Interviewer: The target is a protease inhibitor from Brassicaceae: MSSECAGKNSWPELLGTNGDYAASVIERENSRVDAMVILDGTPVTGDFRCDRVRVRVNRNRIVVQVPTTG

The starting design is an antibody Fv: VH: EVQLVESGGGLVQPGGSLRLSCAASGFDLIFYYMHWVRQAPGKGLEWVAYIYAGVDDTSYADSVKGRFTISADTSKNTAYLQMNSLRAEDTAVYYCARMDPDEDLLRTFLYWGQGTLVTVSS VL: DIQMTQSPSSLSASVGDRVTITCRASQSIVKYLAWYQQKPGKAPKLLIYSDSTLQSGVPSRFSGSRSGTDFTLTISSLQPEDFATYYCQQGSKYSWTFGQGTKVEIK

Predicted structure:
């Protein structure tokens, strides 16, 4: 399961926040991850990575899904 | 199948304007970061700007802020670089490049166009 | 701004030589370092991303490593097709910077 990643792996508190702000908080709280803003609905790979956090946003750059490692 | 084709380069006088196009095929550009990277003759690579059209997010290098504007027309799957108040130091080959927000290649450029030459000269 | 200082600016080597190119970051917060090869008249080609991961189709004679703020590209046995200019690149905080390049000339 996704819980095998080191450090914080989920940010429910960032739902509804600005995506750029959310990405910066995520990388500050877990230095092992790269957090990038991604438009919700983007085709994504089916792989799992502990060093990646997808910050899913709407067209107004508002986080619409809880960011998690994967 | 991913292709990026730049156009719009040419000779222009200092203070002039030019608009570059990057026509994308094989993918929908709204889902990707589209970048411009330039290279002056005999010099290195310099990042210029990006647009993430899906969320209307843009950023510019300090050397071009206030003079260059990046935009996209998603219906034409094309990114643009409007260059105003051109200077001799803007002379370069301009490449467009795609950055994937969700790939192994984080913050890197796997796909590049062929480049278009802009010459700013009296 | 994060600056990438690349050395040497040029070098000459023979086929079969081990070649080492170094990039130094001005700040310790650089997370991802890529290396590109560029031949005259062509767009850059991605060789290595995430410091040391070879891009698909890149020969195993290329390798990358990191020690603190120092990053190294190594060509273990230089081949004639490796005559090119090499660039390191970082992408942090929505800003991308390249080293100034290293031109590798084959004797």

How does it sit on the target?

Designer: Every structure and effect on binding here is computed, not measured. H: and L: mark the binder's heavy and light chains, target residues have no prefix, and numbering is sequential along each chain.

The heavy-chain loops cover a hydrophobic strand running from Met36 to Leu39. Around it, salt bridges join H:Asp57 to Arg61, H:Asp102 to Arg54, H:Asp104 to Arg49, H:Arg107 to Glu27 and Asp34, and L:Lys31 to Glu27. Each variant is compared with the parent sequence, meaning the best design so far.

Interviewer: What happens with H:G54R and H:D104G?

Designer: H:Gly54 grazes Leu39 and Arg59, while H:Asp104 pairs with Arg49 but lies near the like-charged Asp47. Predicted binding is much weaker, with no reliable pose. Repulsion from Arg59 or the loss of a salt bridge could be responsible.

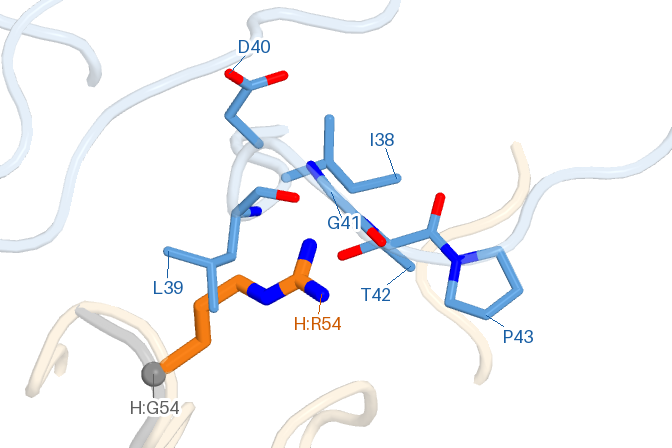
H:G54R is laid onto the parent's pose near Ile38 to Pro43, with the old side chain gray, the new one orange and target residues blue. Dashes in these pictures mark polar contacts in a single prediction; the description keeps to bonds found in a majority of the models.

Interviewer: And H:F31Y?

Designer: H:Phe31, in CDR-H1, rests against Leu39, Thr42 and Pro43. The substitution is predicted to be harmless, though it is not adopted. Tyrosine still covers Leu39 and Thr42, suggesting that either ring serves.

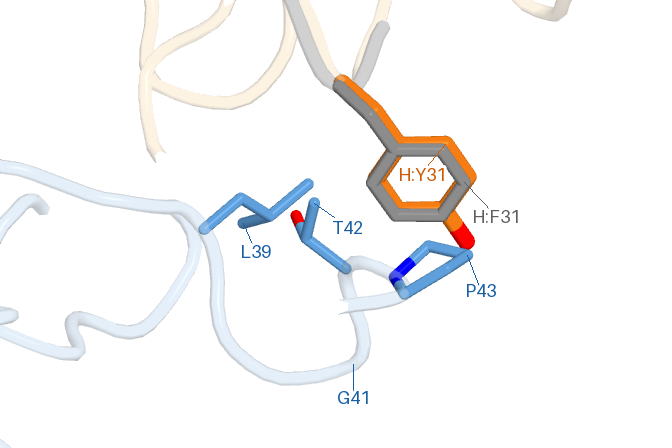
H:F31Y is shown beside Leu39, Thr42 and Pro43.

Interviewer: What about H:V55N, H:L106F and L:K31I together?

Designer: H:Val55 contacts Leu39 and Arg61, and H:Leu106 skims Asp34, Arg49 and Asp51. L:Lys31 pairs with Glu27 and hydrogen-bonds to the Val33 backbone. This variant is far inferior by the score, and its placement is uncertain. Isoleucine cannot make lysine's polar bonds, but any of the substitutions may contribute.

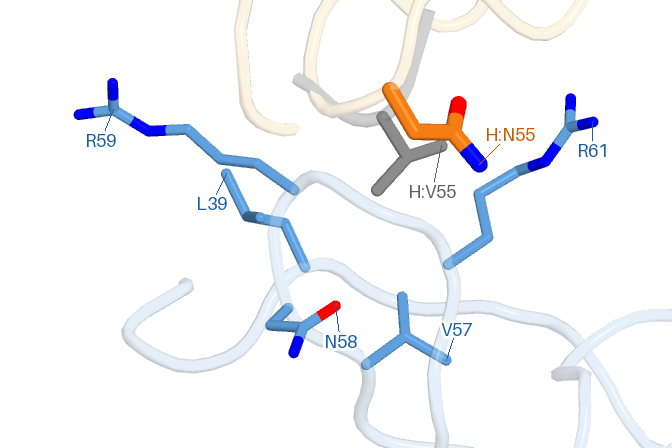
H:V55N is overlaid on the parent's pose near Leu39 and Arg61.

Interviewer: How does H:Y52P fare?

Designer: H:Tyr52, in CDR-H2, lies against Val37 and Ile38 and hydrogen-bonds to the Leu39 backbone. Proline is predicted to diminish binding sharply. No dependable pose emerges, plausibly because proline offers neither the aromatic surface nor the hydroxyl, and may distort the loop.

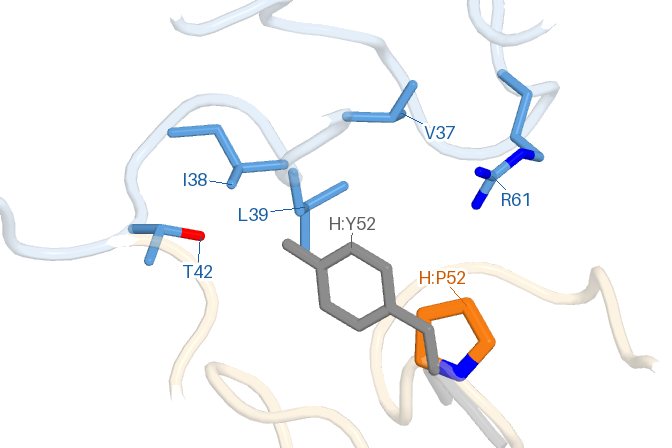
H:Y52P is shown with Val37, Ile38 and Leu39.

Interviewer: And H:I30W with H:G54P?

Designer: Both original residues brush Leu39, and the glycine also brushes Arg59. The pair is predicted to be very harmful. Without a trustworthy pose, I can only suggest crowding by tryptophan or backbone strain from proline.

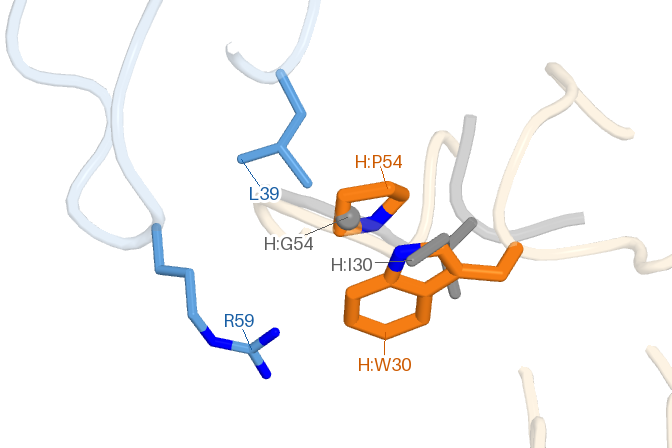
H:I30W and H:G54P appear near Leu39 and Arg59.

Interviewer: What does H:D102E do?

Designer: H:Asp102, in CDR-H3, touches Ile38 and Val44, pairs with Arg54, and hydrogen-bonds with Thr45 and Arg52. Predicted binding is about the same, so the parent sequence stays. Glutamate pairs with both Arg52 and Arg54, and H:Leu106 meets Met36, perhaps offsetting the lost Ile38 and Thr45 contacts.

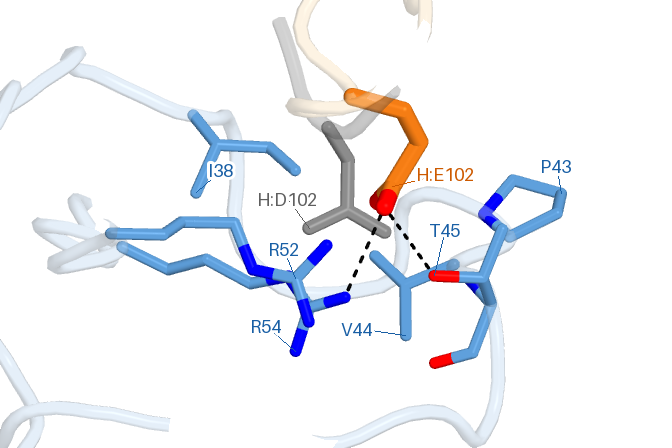
H:D102E is shown among Val44, Arg52 and Arg54.

Interviewer: What about H:F31T, H:Y52V and H:V55Y?

Designer: The original residues surround Leu39, with the phenylalanine also reaching Thr42 and Pro43, the tyrosine Val37 and Ile38, and the valine Arg61. Predicted binding is weaker, and the pose is unresolved. Removing two rings probably sacrifices packing that a ring at H:55 cannot restore.

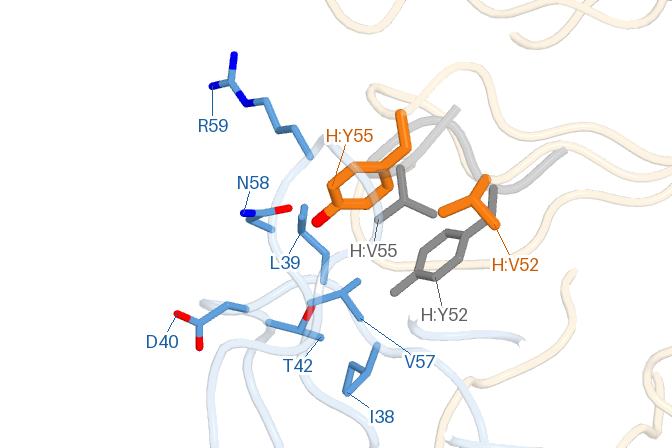
H:V55Y and H:Y52V are placed on the parent's pose near Ile38, Leu39 and Arg59.

Interviewer: And H:Y33L with H:M99L?

Designer: H:Tyr33 and H:Met99 both lean on Met36, and the tyrosine hydrogen-bonds to the Val37 backbone. Together the substitutions are predicted to diminish binding greatly. Packing around Met36 may be disturbed, but there is no reliable structure to confirm that, and neither can be blamed alone.

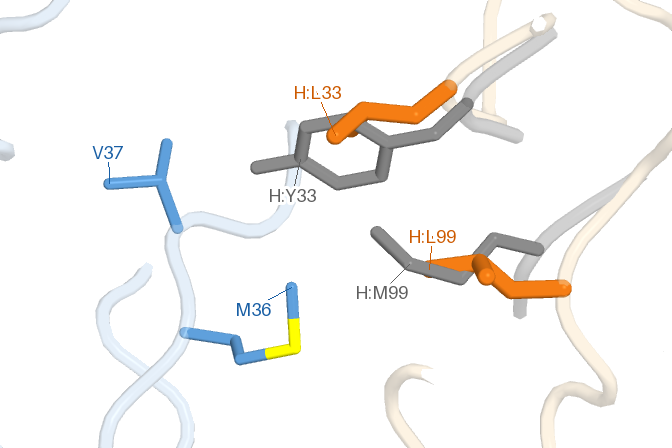
H:Y33L and H:M99L are overlaid on the parent's pose beside Met36 and Val37.

Interviewer: How about H:P101V?

Designer: H:Pro101 sits against Ile38. Predicted binding is essentially unchanged, and proline stays. Valine makes the same contact, so a small nonpolar side chain seems sufficient.

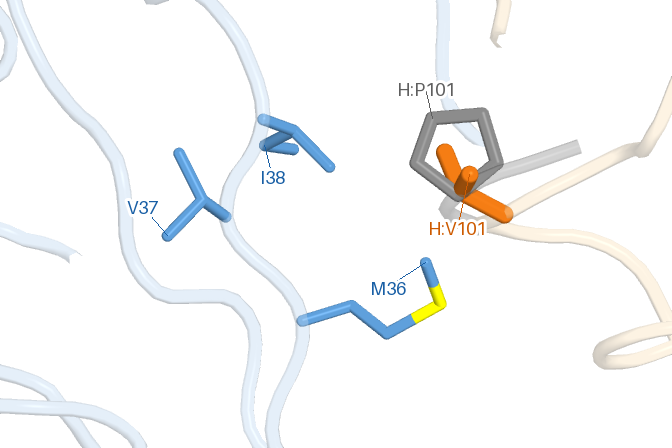
H:P101V is shown beside Met36, Val37 and Ile38.

Interviewer: What comes of H:E103L with L:Y94K?

Designer: H:Glu103 only grazes Thr45, as L:Tyr94 does Asp20. The pair is predicted to boost binding, and both enter the parent sequence. Leucine finds no stable contact and lysine sits near the like-charged Arg61, so their own contacts do not explain it. The benefit may be indirect: L:Lys93 gains bonds to Glu27 and the Ala35 backbone, and H:Asp57 is no longer near Asp20, although H:Met99 leaves Met36.

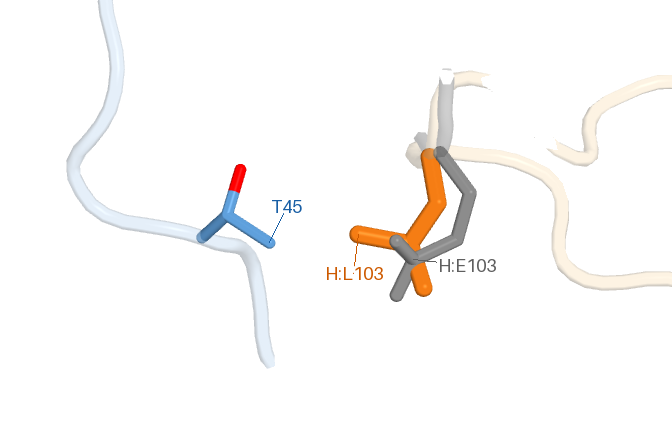
H:E103L is shown near Thr45.

Interviewer: And H:Y33I?

Designer: H:Tyr33 still contacts Met36 and the Val37 backbone. Isoleucine is superior by the score and is kept. It has no persistent target contact, but hydrogen bonds appear from the H:Gly54 backbone to Arg59 and from L:Tyr32 to Asp34. A smaller side chain may let neighboring loops settle differently. The earlier leucine result might then reflect that residue's different shape, the accompanying H:M99L or the older parent sequence.

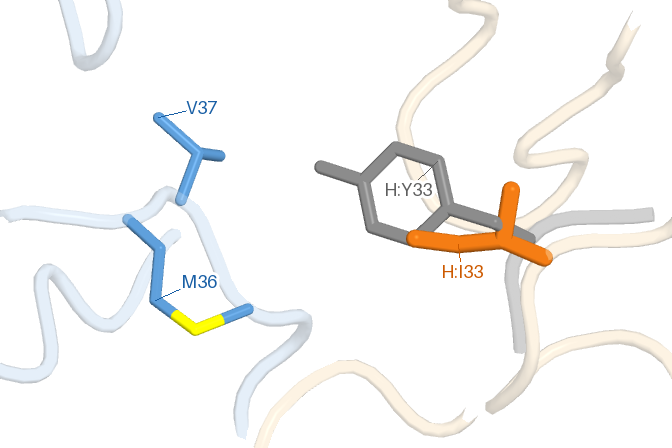
H:Y33I appears beside Met36 and Val37.

Interviewer: What about H:F31Y with H:L106G?

Designer: H:Phe31 now covers Leu39, Gly41, Thr42 and Pro43, and H:Leu106 touches Met36. Predicted binding is stronger, so both carry forward. Tyrosine keeps the ring's contacts, while glycine holds none steadily. The H:Leu103 backbone gains a hydrogen bond to Arg49, and L:Lys31 gains one to the Val33 backbone. Since H:F31Y alone is neutral in the starting design, CDR-H3 adjusting around glycine is a plausible but unproven cause.

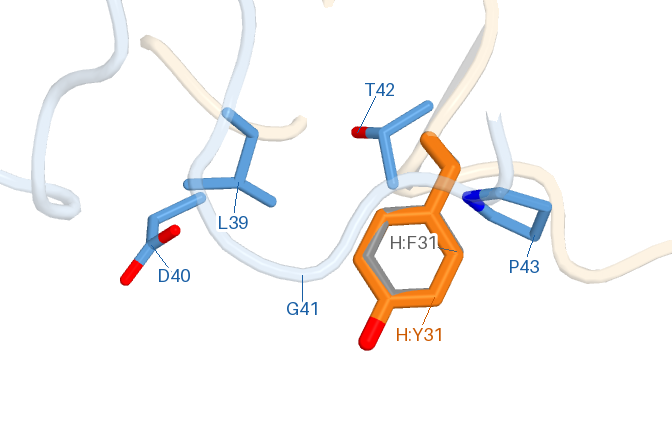
H:F31Y is shown along Leu39 to Pro43.

Interviewer: How does H:D102E fare in this parent sequence?

Designer: Here H:Asp102 pairs with both Arg52 and Arg54, touches Val44, hydrogen-bonds to Thr45 and lies near Asp47. The substitution is predicted to be harmful and is dropped. Glutamate reaches Ile38 and keeps Val44 and Arg54, but loses Arg52 and Thr45. Its extra length, tolerated earlier, seems to fit poorly once aspartate already engages both arginines.

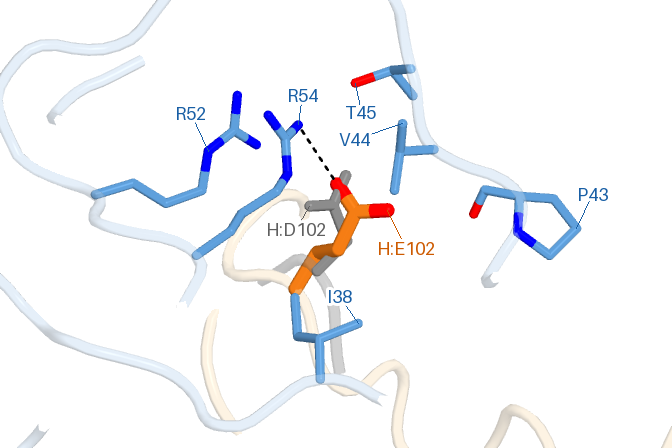
H:D102E appears with Thr45, Arg52 and Arg54.

Interviewer: And H:I30D, H:D104P and L:K93R?

Designer: H:Ile30 touches Leu39, and H:Asp104 touches Thr45. L:Lys93 pairs with Glu27 and Asp34 and bonds to the Ala35 backbone. The combination is predicted to be helpful and becomes the parent sequence.

H:Asp30 forms a salt bridge with Arg59, whereas H:Pro104 merely skims Arg49, and L:Arg93 skims Ser24 and Glu27. H:Asp102 trades its Thr45 bonds for contact with Ile38, the H:Leu103 backbone bonds to Arg52, and H:Tyr31 leaves Pro43. The new charge pair and a stiffer CDR-H3 may outweigh the losses, but their effects cannot be separated.

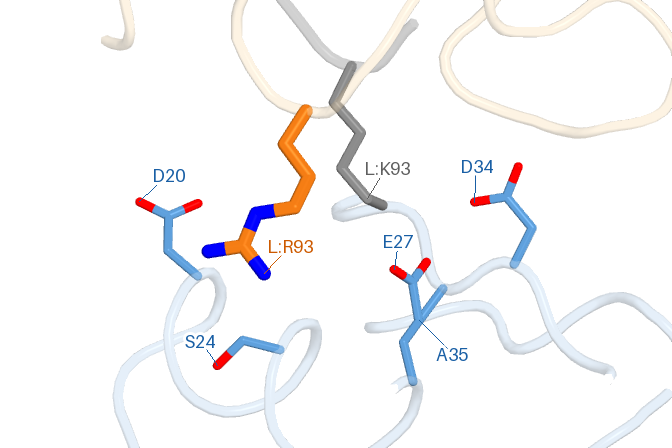
L:K93R is shown near Ser24, Glu27 and Asp34.

Interviewer: What happens with H:G54Y and L:Y32Q?

Designer: H:Gly54 lightly contacts Leu39 and Arg59, while L:Tyr32 rests on Asp34 and hydrogen-bonds to Asp51. Predicted binding is far weaker. The new tyrosine lies against Leu39 and Arg59, but the H:Asp30 salt bridge and the H:Tyr31 contact with Gly41 disappear. Glutamine scarcely reaches Arg49 and Asp51. Disruption at either site could account for the drop.

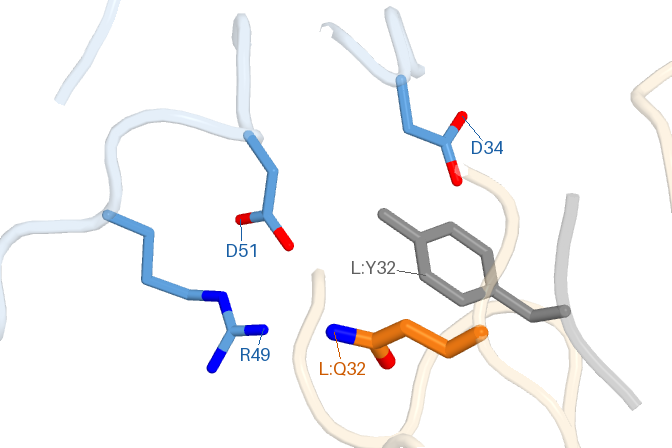
L:Y32Q is shown with Asp34, Arg49 and Asp51.

Interviewer: Which design is best overall?

Designer: It carries H:I30D, H:F31Y, H:Y33I, H:E103L, H:D104P, H:L106G, L:K93R and L:Y94K. Its interface is confidently modelled, and predicted binding is far stronger than at the start. Its sequence is: VH: EVQLVESGGGLVQPGGSLRLSCAASGFDLDYYIMHWVRQAPGKGLEWVAYIYAGVDDTSYADSVKGRFTISADTSKNTAYLQMNSLRAEDTAVYYCARMDPDLPLGRTFLYWGQGTLVTVSS VL: DIQMTQSPSSLSASVGDRVTITCRASQSIVKYLAWYQQKPGKAPKLLIYSDSTLQSGVPSRFSGSRSGTDFTLTISSLQPEDFATYYCQQGSRKSWTFGQGTKVEIK

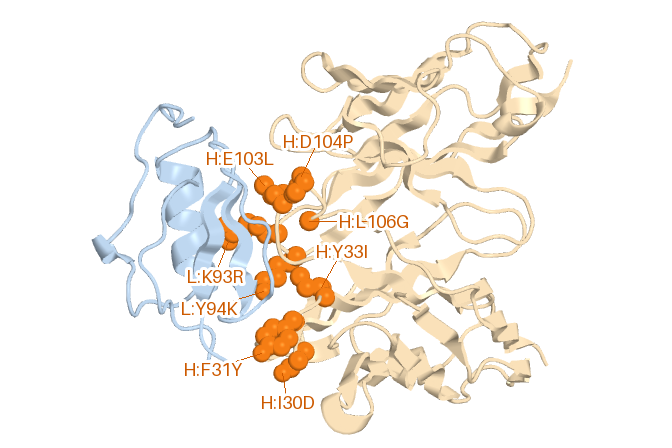
The whole complex shows the target in pale blue and the binder in pale orange, with side chains that differ from the start as orange spheres.

Interviewer: What does this target want from a binder?

Designer: The predictions favor nonpolar cover for the strand from Met36 to Leu39: aromatic rings at H:31 and H:52, compact side chains at H:55 and H:101, and leucine at H:103. Around that, they favor complementary charges. Aspartates at H:30, H:57 and H:102 meet Arg59, Arg61 and the Arg52/Arg54 pair, respectively. H:Arg107, L:Lys31 and L:Lys94 meet Asp34, Glu27 and Asp20, while L:Tyr32 bonds to Asp51. Many of these preferences rest on modelled contacts rather than single substitutions.

The predictions argue against proline at H:52, against keeping tyrosine over isoleucine at H:33, and against lengthening H:Asp102 once it holds both arginines. Glycine also looks safest at H:54, since every variant replacing it is far inferior by the score, though each carries another substitution too.